# Editing a nanobody against an anti-sigma-factor antagonist

Our starting design is a 117-residue nanobody sitting against the helices of an anti-sigma-factor antagonist from Halorhodospira, possibly one domain of that protein. Every structure and binding effect here is a model prediction, and experiments might disagree.

The target sequence: MTRAALENGVDGRWRVTGRLELDTVGALWPQGTALFTAEGGVCEIDLAGVERTDSAGVALLIDWTRQARAHGGRLCLCHVPQQLLAIVHASGAEGVLEIADEPA

The starting nanobody: QVQLQESGGGLVQAGGSLRLSCKASGIDVSSGFMTWYRQAPGKERELVALILSFGITATVDSVKGRFTISRDNVQNTVYLEMNNLKPEDTAVYYCNAQDRLDGAEYWGQGTQVTVSS

Predicted structure:
């Protein structure tokens, strides 16, 4: 299992890879906060590389989404793994996250 | 300049309850990433619960349903409500704050929780 990472892809899309869980979200939180609250624009996050997640990982994505919106931007998630979608549905968070279609 | 002060620890019988407090200064708990950790004797420090900037919370599975993290933005304080305590919850509990913008971490001195059987 890899630790979590947030990287810029060659297509200008951000990527989250590895474990997105309680013990890893702390390292990612400030990175995303700095990037997704920068002035303006729509940011996309590709989640195809997320190997495992839990409710803390979903909470992080919700927090990033709200932070981006509060600063006049938007955060869109693509290639959302089925495990992550299941947690979003179970926690009632569908209406908070902007999720593009199609799992990776 | 950032300071975190934990309080509320003590000795309690199994099944009992305690409420831990973490008073912050120099950092705003409403905009930070606030976390409770614990460290039992001879073990590594482990994450227990977290609360994010919009009040979203998560807890580790071993304390889910028994522990609740919350905060009071007026008093700039984070709480850990601990119910149905078990001997394995015995540890020093630490408050951790992470700065929203630069990720700098700050730790309190810890408060001892002892659960007797």
């Amino acid at each position: 299992m890899t630790r979590a990472a947030l990287e810029n892809g060659v297509d200008g899309r951000w990527r989250v890879t590895g474990r997105l869980e309680l013990d890893t979200v702390g390292a990612l939180w400030p990175q995303g906060t700095a990037l997704f609250t920068a002035e303006g624009g729509v940011c996309e996050i590709d989640l195809a590389g997320v190997e495992r997640t839990d409710s803390a990982g979903v909470a992080l994505l919700i927090d990033w989404t709200r932070q981006a919106r509060a600063h006049g931007g938007r955060l869109c998630l693509c290639h959302v793994p089925q495990q992550l979608l299941a947690i979003v549905h179970a926690s009632g968070a569908e209406g908070v996250l902007e999720i593009a279609d199609e799992p990776a | 300049q950032v300071q975190l002060q934990e309080s509320g620890g003590g000795l309690v019988q199994a099944g009992g309850s305690l409420r831990l407090s973490c008073k912050a200064s120099g950092i705003d708990v409403s905009s930070g990433f606030m976390t409770w950790y614990r460290q039992a004797p001879g073990k590594e420090r482990e994450l227990v619960a977290l609360i994010l900037s919009f009040g979203i919370t998560a807890t580790v599975d071993s304390v889910k349903g028994r522990f609740t993290i919350s905060r009071d933005n007026v008093q700039n304080t984070v709480y850990l409500e601990m119910n149905n305590l078990k001997p394995e919850d015995t540890a020093v509990y630490y408050c951790n704050a992470q700065d929203r913008l630069d990720g700098a971490e700050y730790w309190g001195q810890g408060t001892q929780v002892t659960v007797s059987s």

Numbering runs sequentially along each chain, without an antibody scheme. The nanobody's CDR2 lies along the target's Ala56 to Arg66 stretch, CDR1 and CDR3 meet target Trp29, and framework residues cover target Leu22. Each round edits the best nanobody so far, which we call the parent.

## Leu52 to Ile and Phe54 to Glu

In CDR2, Leu52 rests on target Ala59 and Asp63, and Phe54 on target Arg66. The pair is worth a look because it impairs predicted binding. The variant has no reliable placement. Glutamate might be repelled by Asp63, or isoleucine might fit poorly, but we cannot separate the two.

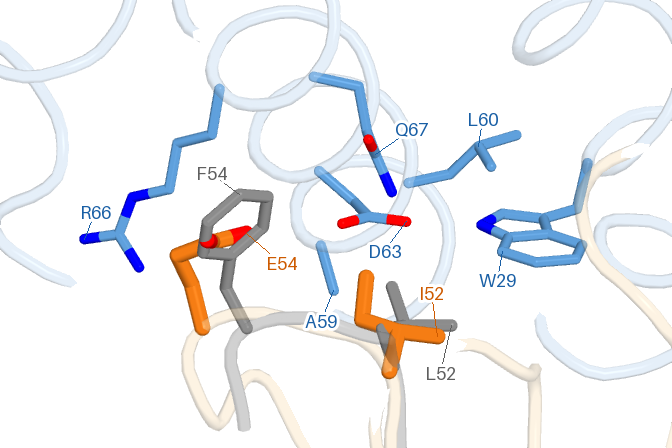
Ile52 and Glu54, laid onto the parent's pose near target Asp63 and Arg66, with old side chains gray, new ones orange and target residues blue. Only one of the repeated predictions is pictured each time, with dashes for its possible hydrogen bonds; the text counts only contacts that most of the models share.

## Phe33 to Asn

Phe33, in CDR1, covers target Val25, Gly26 and Trp29. Here's the deal with the asparagine variant: it is predicted to bind worse. Its position is uncertain, and a small polar amide probably suits this greasy patch poorly.

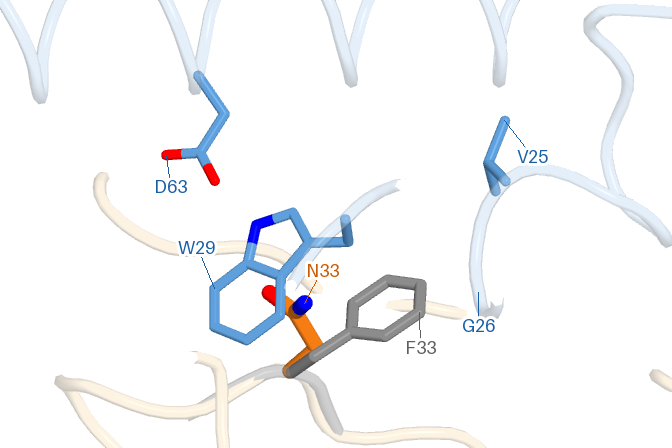
Phe33 to Asn, laid onto the parent's pose by target Val25, Gly26 and Trp29.

## Ile56 to Thr

Ile56, in CDR2, leans on target Ala59 and Ile62. What threonine does, basically, is reduce predicted binding. No dependable pose emerges, perhaps because threonine offers these hydrophobic neighbors less nonpolar surface.

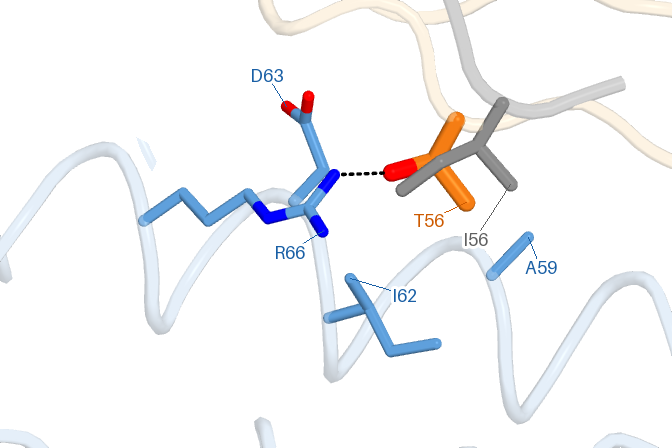
Ile56 to Thr, near target Ala59 and Ile62.

## Thr59 to His

The nanobody's Thr59, in CDR2, only grazes target Leu22. Histidine, placed in the parent, shifts modelled binding unfavorably. The pose becomes uncertain, which so faint a contact does not explain.

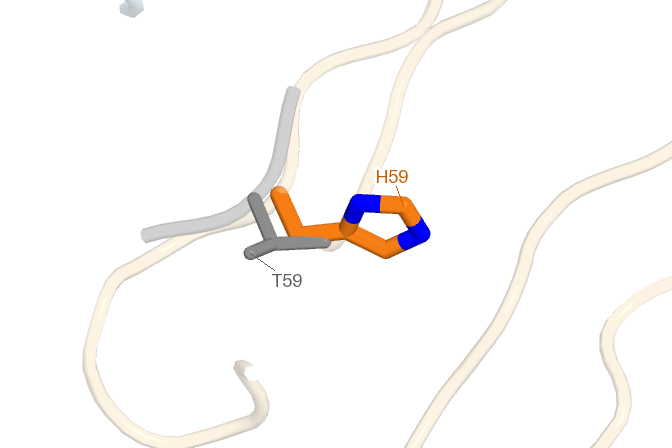
Thr59 to His, with no target residue close enough to draw.

## Ser53 to His and Arg100 to Trp

Ser53, in CDR2, hydrogen-bonds to target Asp63. Arg100, in CDR3, lies against target Trp29 and hydrogen-bonds to Gln67 and His71. A note on this pair: predicted binding goes down. The complex is poorly defined, and either ring could be disrupting hydrogen bonds.

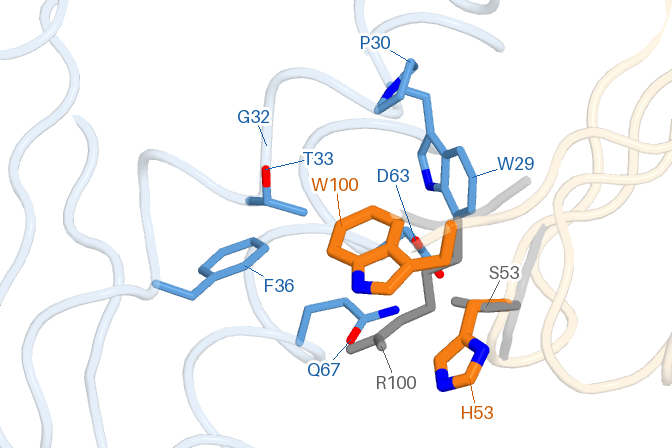
Ser53 to His and Arg100 to Trp, near target Trp29, Asp63 and Gln67.

## Leu50 to Thr

Leu50, in CDR2, nestles against target Leu22. What threonine does to computed binding, relative to the parent, is reduce it. We get no trustworthy placement, and the shorter side chain may struggle to reach Leu22.

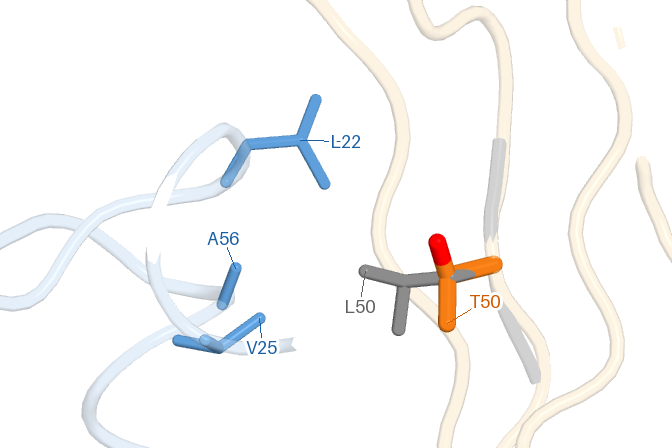
Leu50 to Thr, laid onto the parent's pose near target Leu22 and Val25.

## Phe33 to Val and Gly103 to Gln

Phe33 covers target Val25, Gly26 and Trp29, while Gly103, in CDR3, brushes target Pro30. This combination deserves a look because it weakens predicted binding. Its pose is unresolved. Valine may be too short, though glutamine could share the blame.

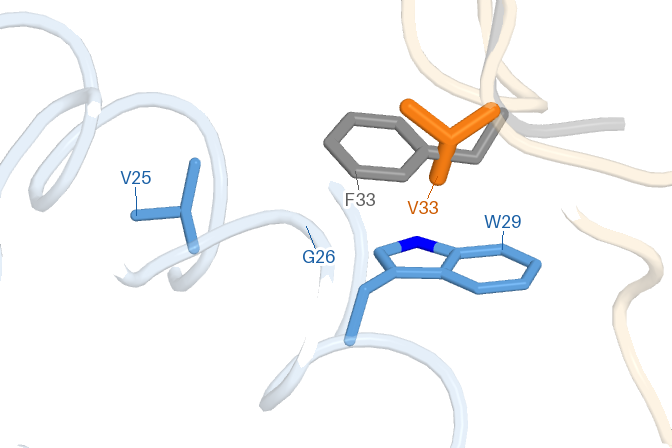
Phe33 to Val, beside target Val25, Gly26 and Trp29.

## Phe33 to Leu

We again replace the ring over target Val25, Gly26 and Trp29. Here's the deal with leucine: it is predicted to bind better, and this variant becomes the parent.

Leu33 keeps only the Trp29 contact, but the nanobody's Leu52 now reaches target Trp29 and Leu60, and Ser53 adds a backbone hydrogen bond to target Asp63. The slimmer hydrophobic side chain plausibly lets CDR2 settle closer.

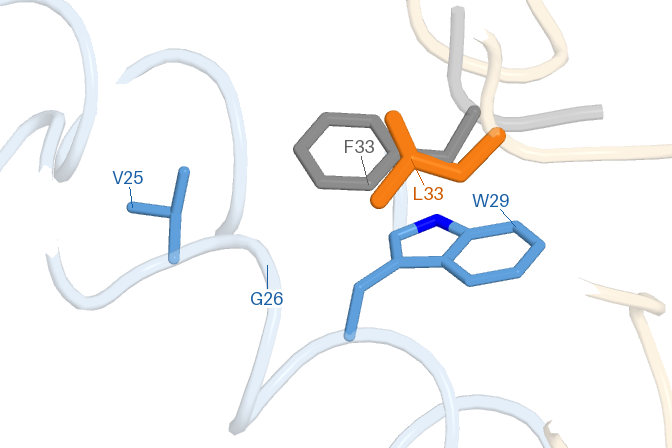
Phe33 to Leu, with target Val25, Gly26 and Trp29.

## Gly32 to Ala and Gly103 to Glu

Gly32, in CDR1, skims target Trp29, and Gly103 skims target Pro30. What these edits do, basically, is boost predicted binding, so both carry forward. Ala32 still only skims Trp29, and Glu103 has no steady partner, so contacts do not explain the gain. Replacing glycines might stiffen the loops, but neither edit can be credited alone.

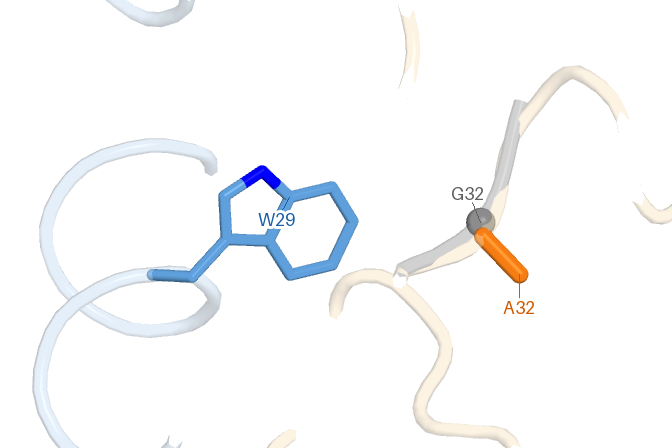
Gly32 to Ala, next to target Trp29.

## Leu52 to Met and Ala58 to Val

Leu52 touches target Trp29, Ala59, Leu60 and Asp63, while Ala58, also in CDR2, meets target Ala56. Placed in the parent, these edits move computed binding the wrong way. Met52 loses Trp29 and keeps the rest, while Val58 adds target Leu22. The lost contact or crowding from valine could be responsible.

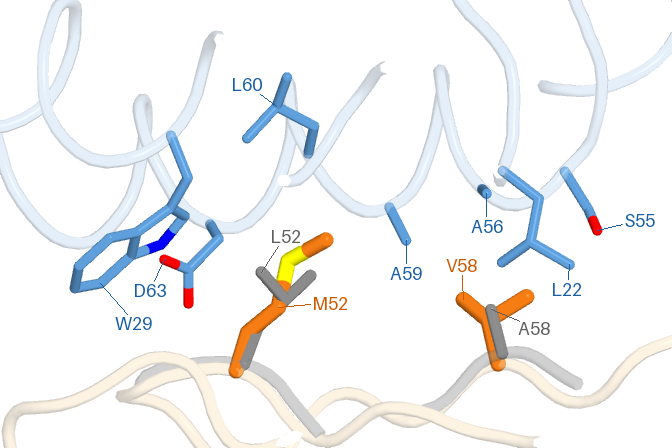
Leu52 to Met and Ala58 to Val, near target Leu22, Trp29, Ala56 and Leu60.

## Ser53 to Thr

Ser53 now hydrogen-bonds to target Asp63 and Gln67, with its backbone also bonding to Asp63. A note on threonine: predicted binding goes up, giving us a new parent. Thr53 keeps the Asp63 bonds and rests against Gln67 instead of bonding to it. It probably helps by retaining the hydroxyl while adding a methyl group.

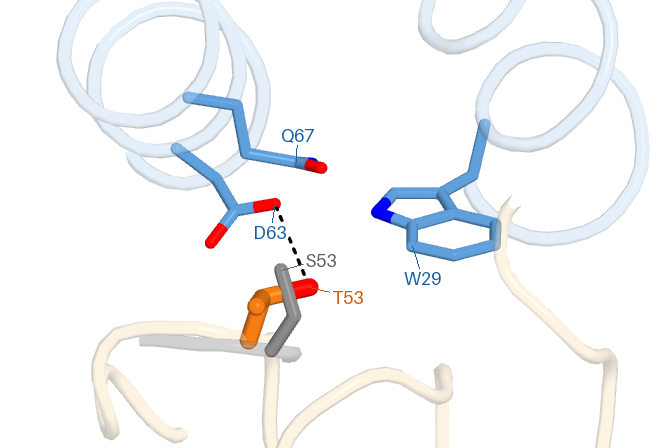
Ser53 to Thr, with target Trp29, Asp63 and Gln67.

## Phe54 to Thr

Phe54 lies against target Arg66 and Gln67, and its backbone hydrogen-bonds to Asp63. What threonine does to predicted binding is reduce it sharply. No convincing pose remains, suggesting that those long target side chains need a broad surface to lie on.

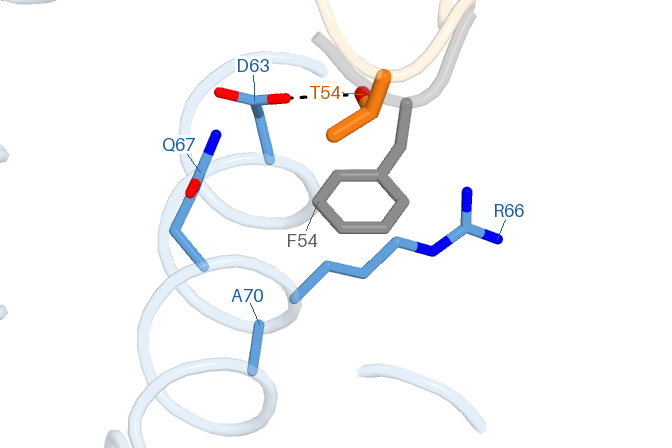
Phe54 to Thr, near target Asp63, Arg66 and Gln67.

## Leu33 to Phe

Leu33 touches target Trp29. Restoring phenylalanine is worth a look because it severely impairs modelled binding. The ring regains target Val25 and Gly26, and the nanobody's Ile56 picks up target Asp63. However, Leu50 loses target Val25 and Leu52 loses target Leu60, so the ring may prop CDR2 away.

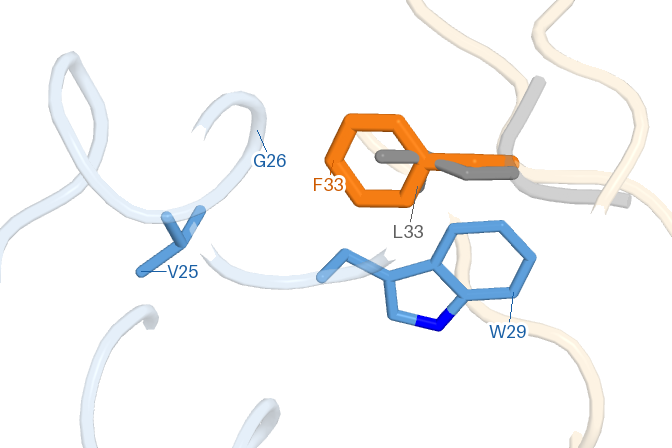
Leu33 to Phe, against target Val25, Gly26 and Trp29.

## Phe54 to Trp

We return to the ring resting on target Arg66 and Gln67. Here's the deal with tryptophan: it is expected to bind worse. Trp54 keeps Arg66 and the backbone bond to Asp63, but trades Gln67 for target Ala70. The larger ring seems to fit less neatly.

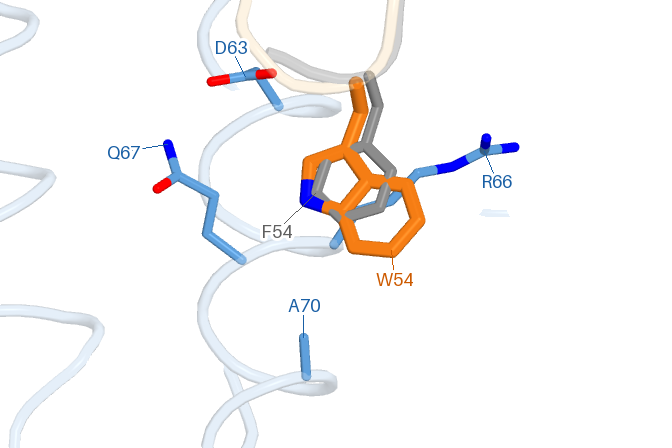
Phe54 to Trp, with target Arg66, Gln67 and Ala70.

## Leu50 to Val and Phe54 to His

Leu50 touches target Leu22 and Val25, while Phe54 covers target Arg66 and Gln67. What this pair does, basically, is cut predicted binding steeply. The placement is unreliable. Valine's shorter reach, histidine's polarity or both may be at fault.

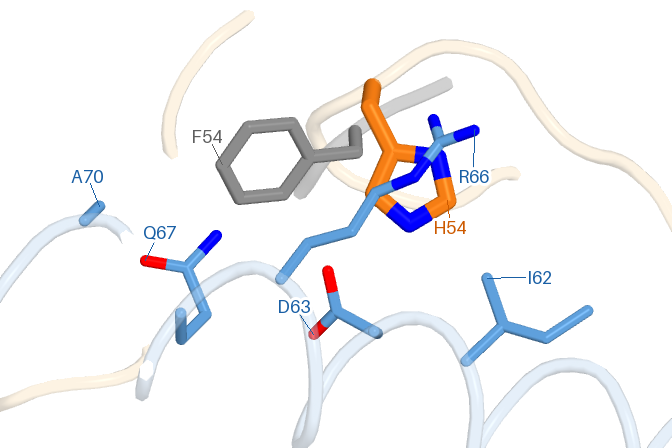
Phe54 to His, near target Asp63, Arg66 and Gln67.

## Leu33 to Ile

Leu33 sits against target Trp29. Its isomer, placed in the parent, shifts predicted binding very unfavorably, leaving no settled pose. Their sizes match, so isoleucine's branch next to the backbone is the likely problem.

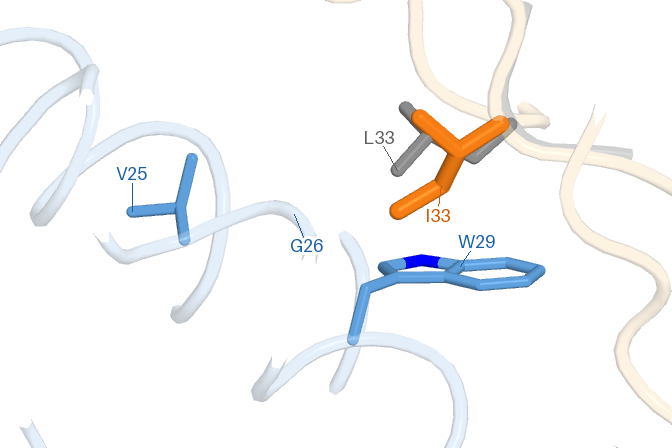
Leu33 to Ile, by target Val25, Gly26 and Trp29.

## Leu33 to Ala

The same leucine on target Trp29 becomes alanine. A note on this edit: computed binding goes far down. The pose is in doubt, and a lone methyl group presumably leaves a gap beside Trp29.

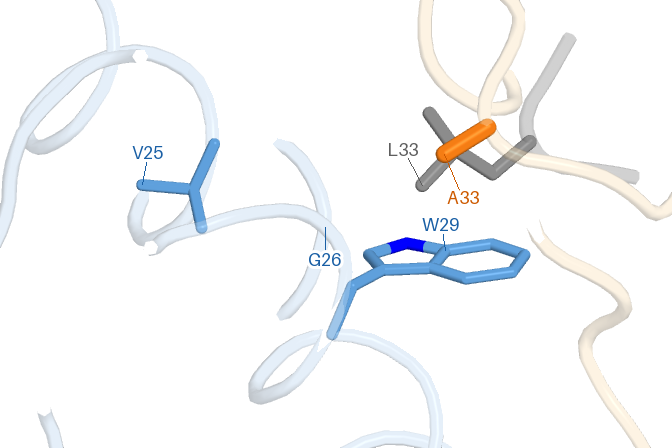
Leu33 to Ala, by target Val25, Gly26 and Trp29.

## Leu52 to Met and Ile56 to Phe

In this parent, Leu52 touches target Ala59, Leu60 and Asp63, and Ile56 touches target Ala59 and Ile62. What the pair does to predicted binding is essentially nothing, so the parent stays.

Met52 swaps Asp63 for target Val25, Phe56 swaps Ile62 for target Ser55 and Ala56, and Phe54 gains target Ala59, Ile62 and Asp63. Meanwhile Leu50 loses Val25, and Thr53 and Phe54 lose their backbone bonds to Asp63. Gains and losses appear to cancel.

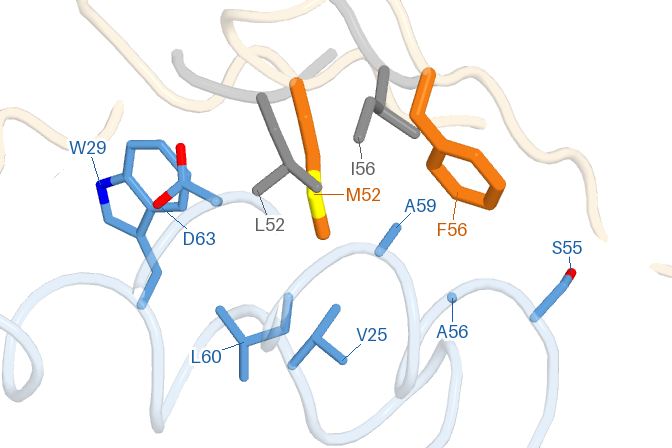
Leu52 to Met and Ile56 to Phe, near target Val25, Ala56, Ala59 and Asp63.

## What this target wants from a binder

The best design combines Gly32 to Ala, Phe33 to Leu, Ser53 to Thr and Gly103 to Glu. It is predicted to bind far better than the start, with moderate confidence in its interface.

Its sequence: QVQLQESGGGLVQAGGSLRLSCKASGIDVSSALMTWYRQAPGKERELVALILTFGITATVDSVKGRFTISRDNVQNTVYLEMNNLKPEDTAVYYCNAQDRLDEAEYWGQGTQVTVSS

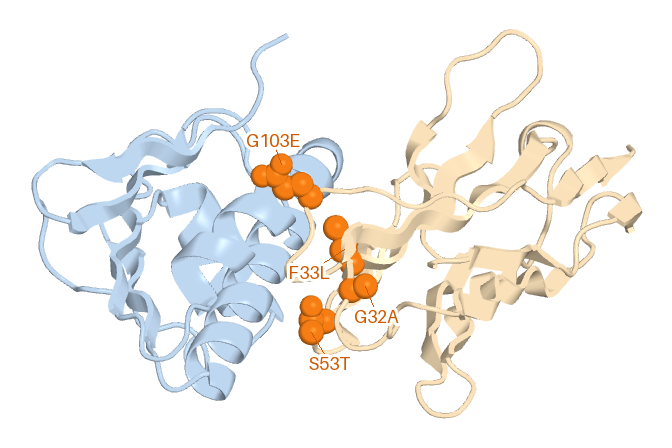
The final complex, with the target pale blue, the nanobody pale orange and side chains that differ from the start as orange spheres.

The predictions favor a hydrophobic face built from the nanobody's Leu33 on target Trp29, Leu47 and Leu50 on target Leu22, and Leu52, Ile56 and Ala58 along the target's Ala56 to Asp63 stretch. They also favor Thr53 bonding to target Asp63, Phe54 over target Arg66 and Gln67, and the Ala32 and Glu103 pair.

In CDR3, Gln98 bonds to the backbone of target Gly26, and Arg100 to target Thr37, Gln67 and His71, though neither is tested alone.

The predictions argue against shorter or more polar side chains at nanobody positions 50 and 56, and against replacing Phe54 with something smaller or larger. At position 33 they favor leucine over every aromatic, polar, small or beta-branched alternative tried. Throughout, they seem to reward a snug fit more than extra bulk.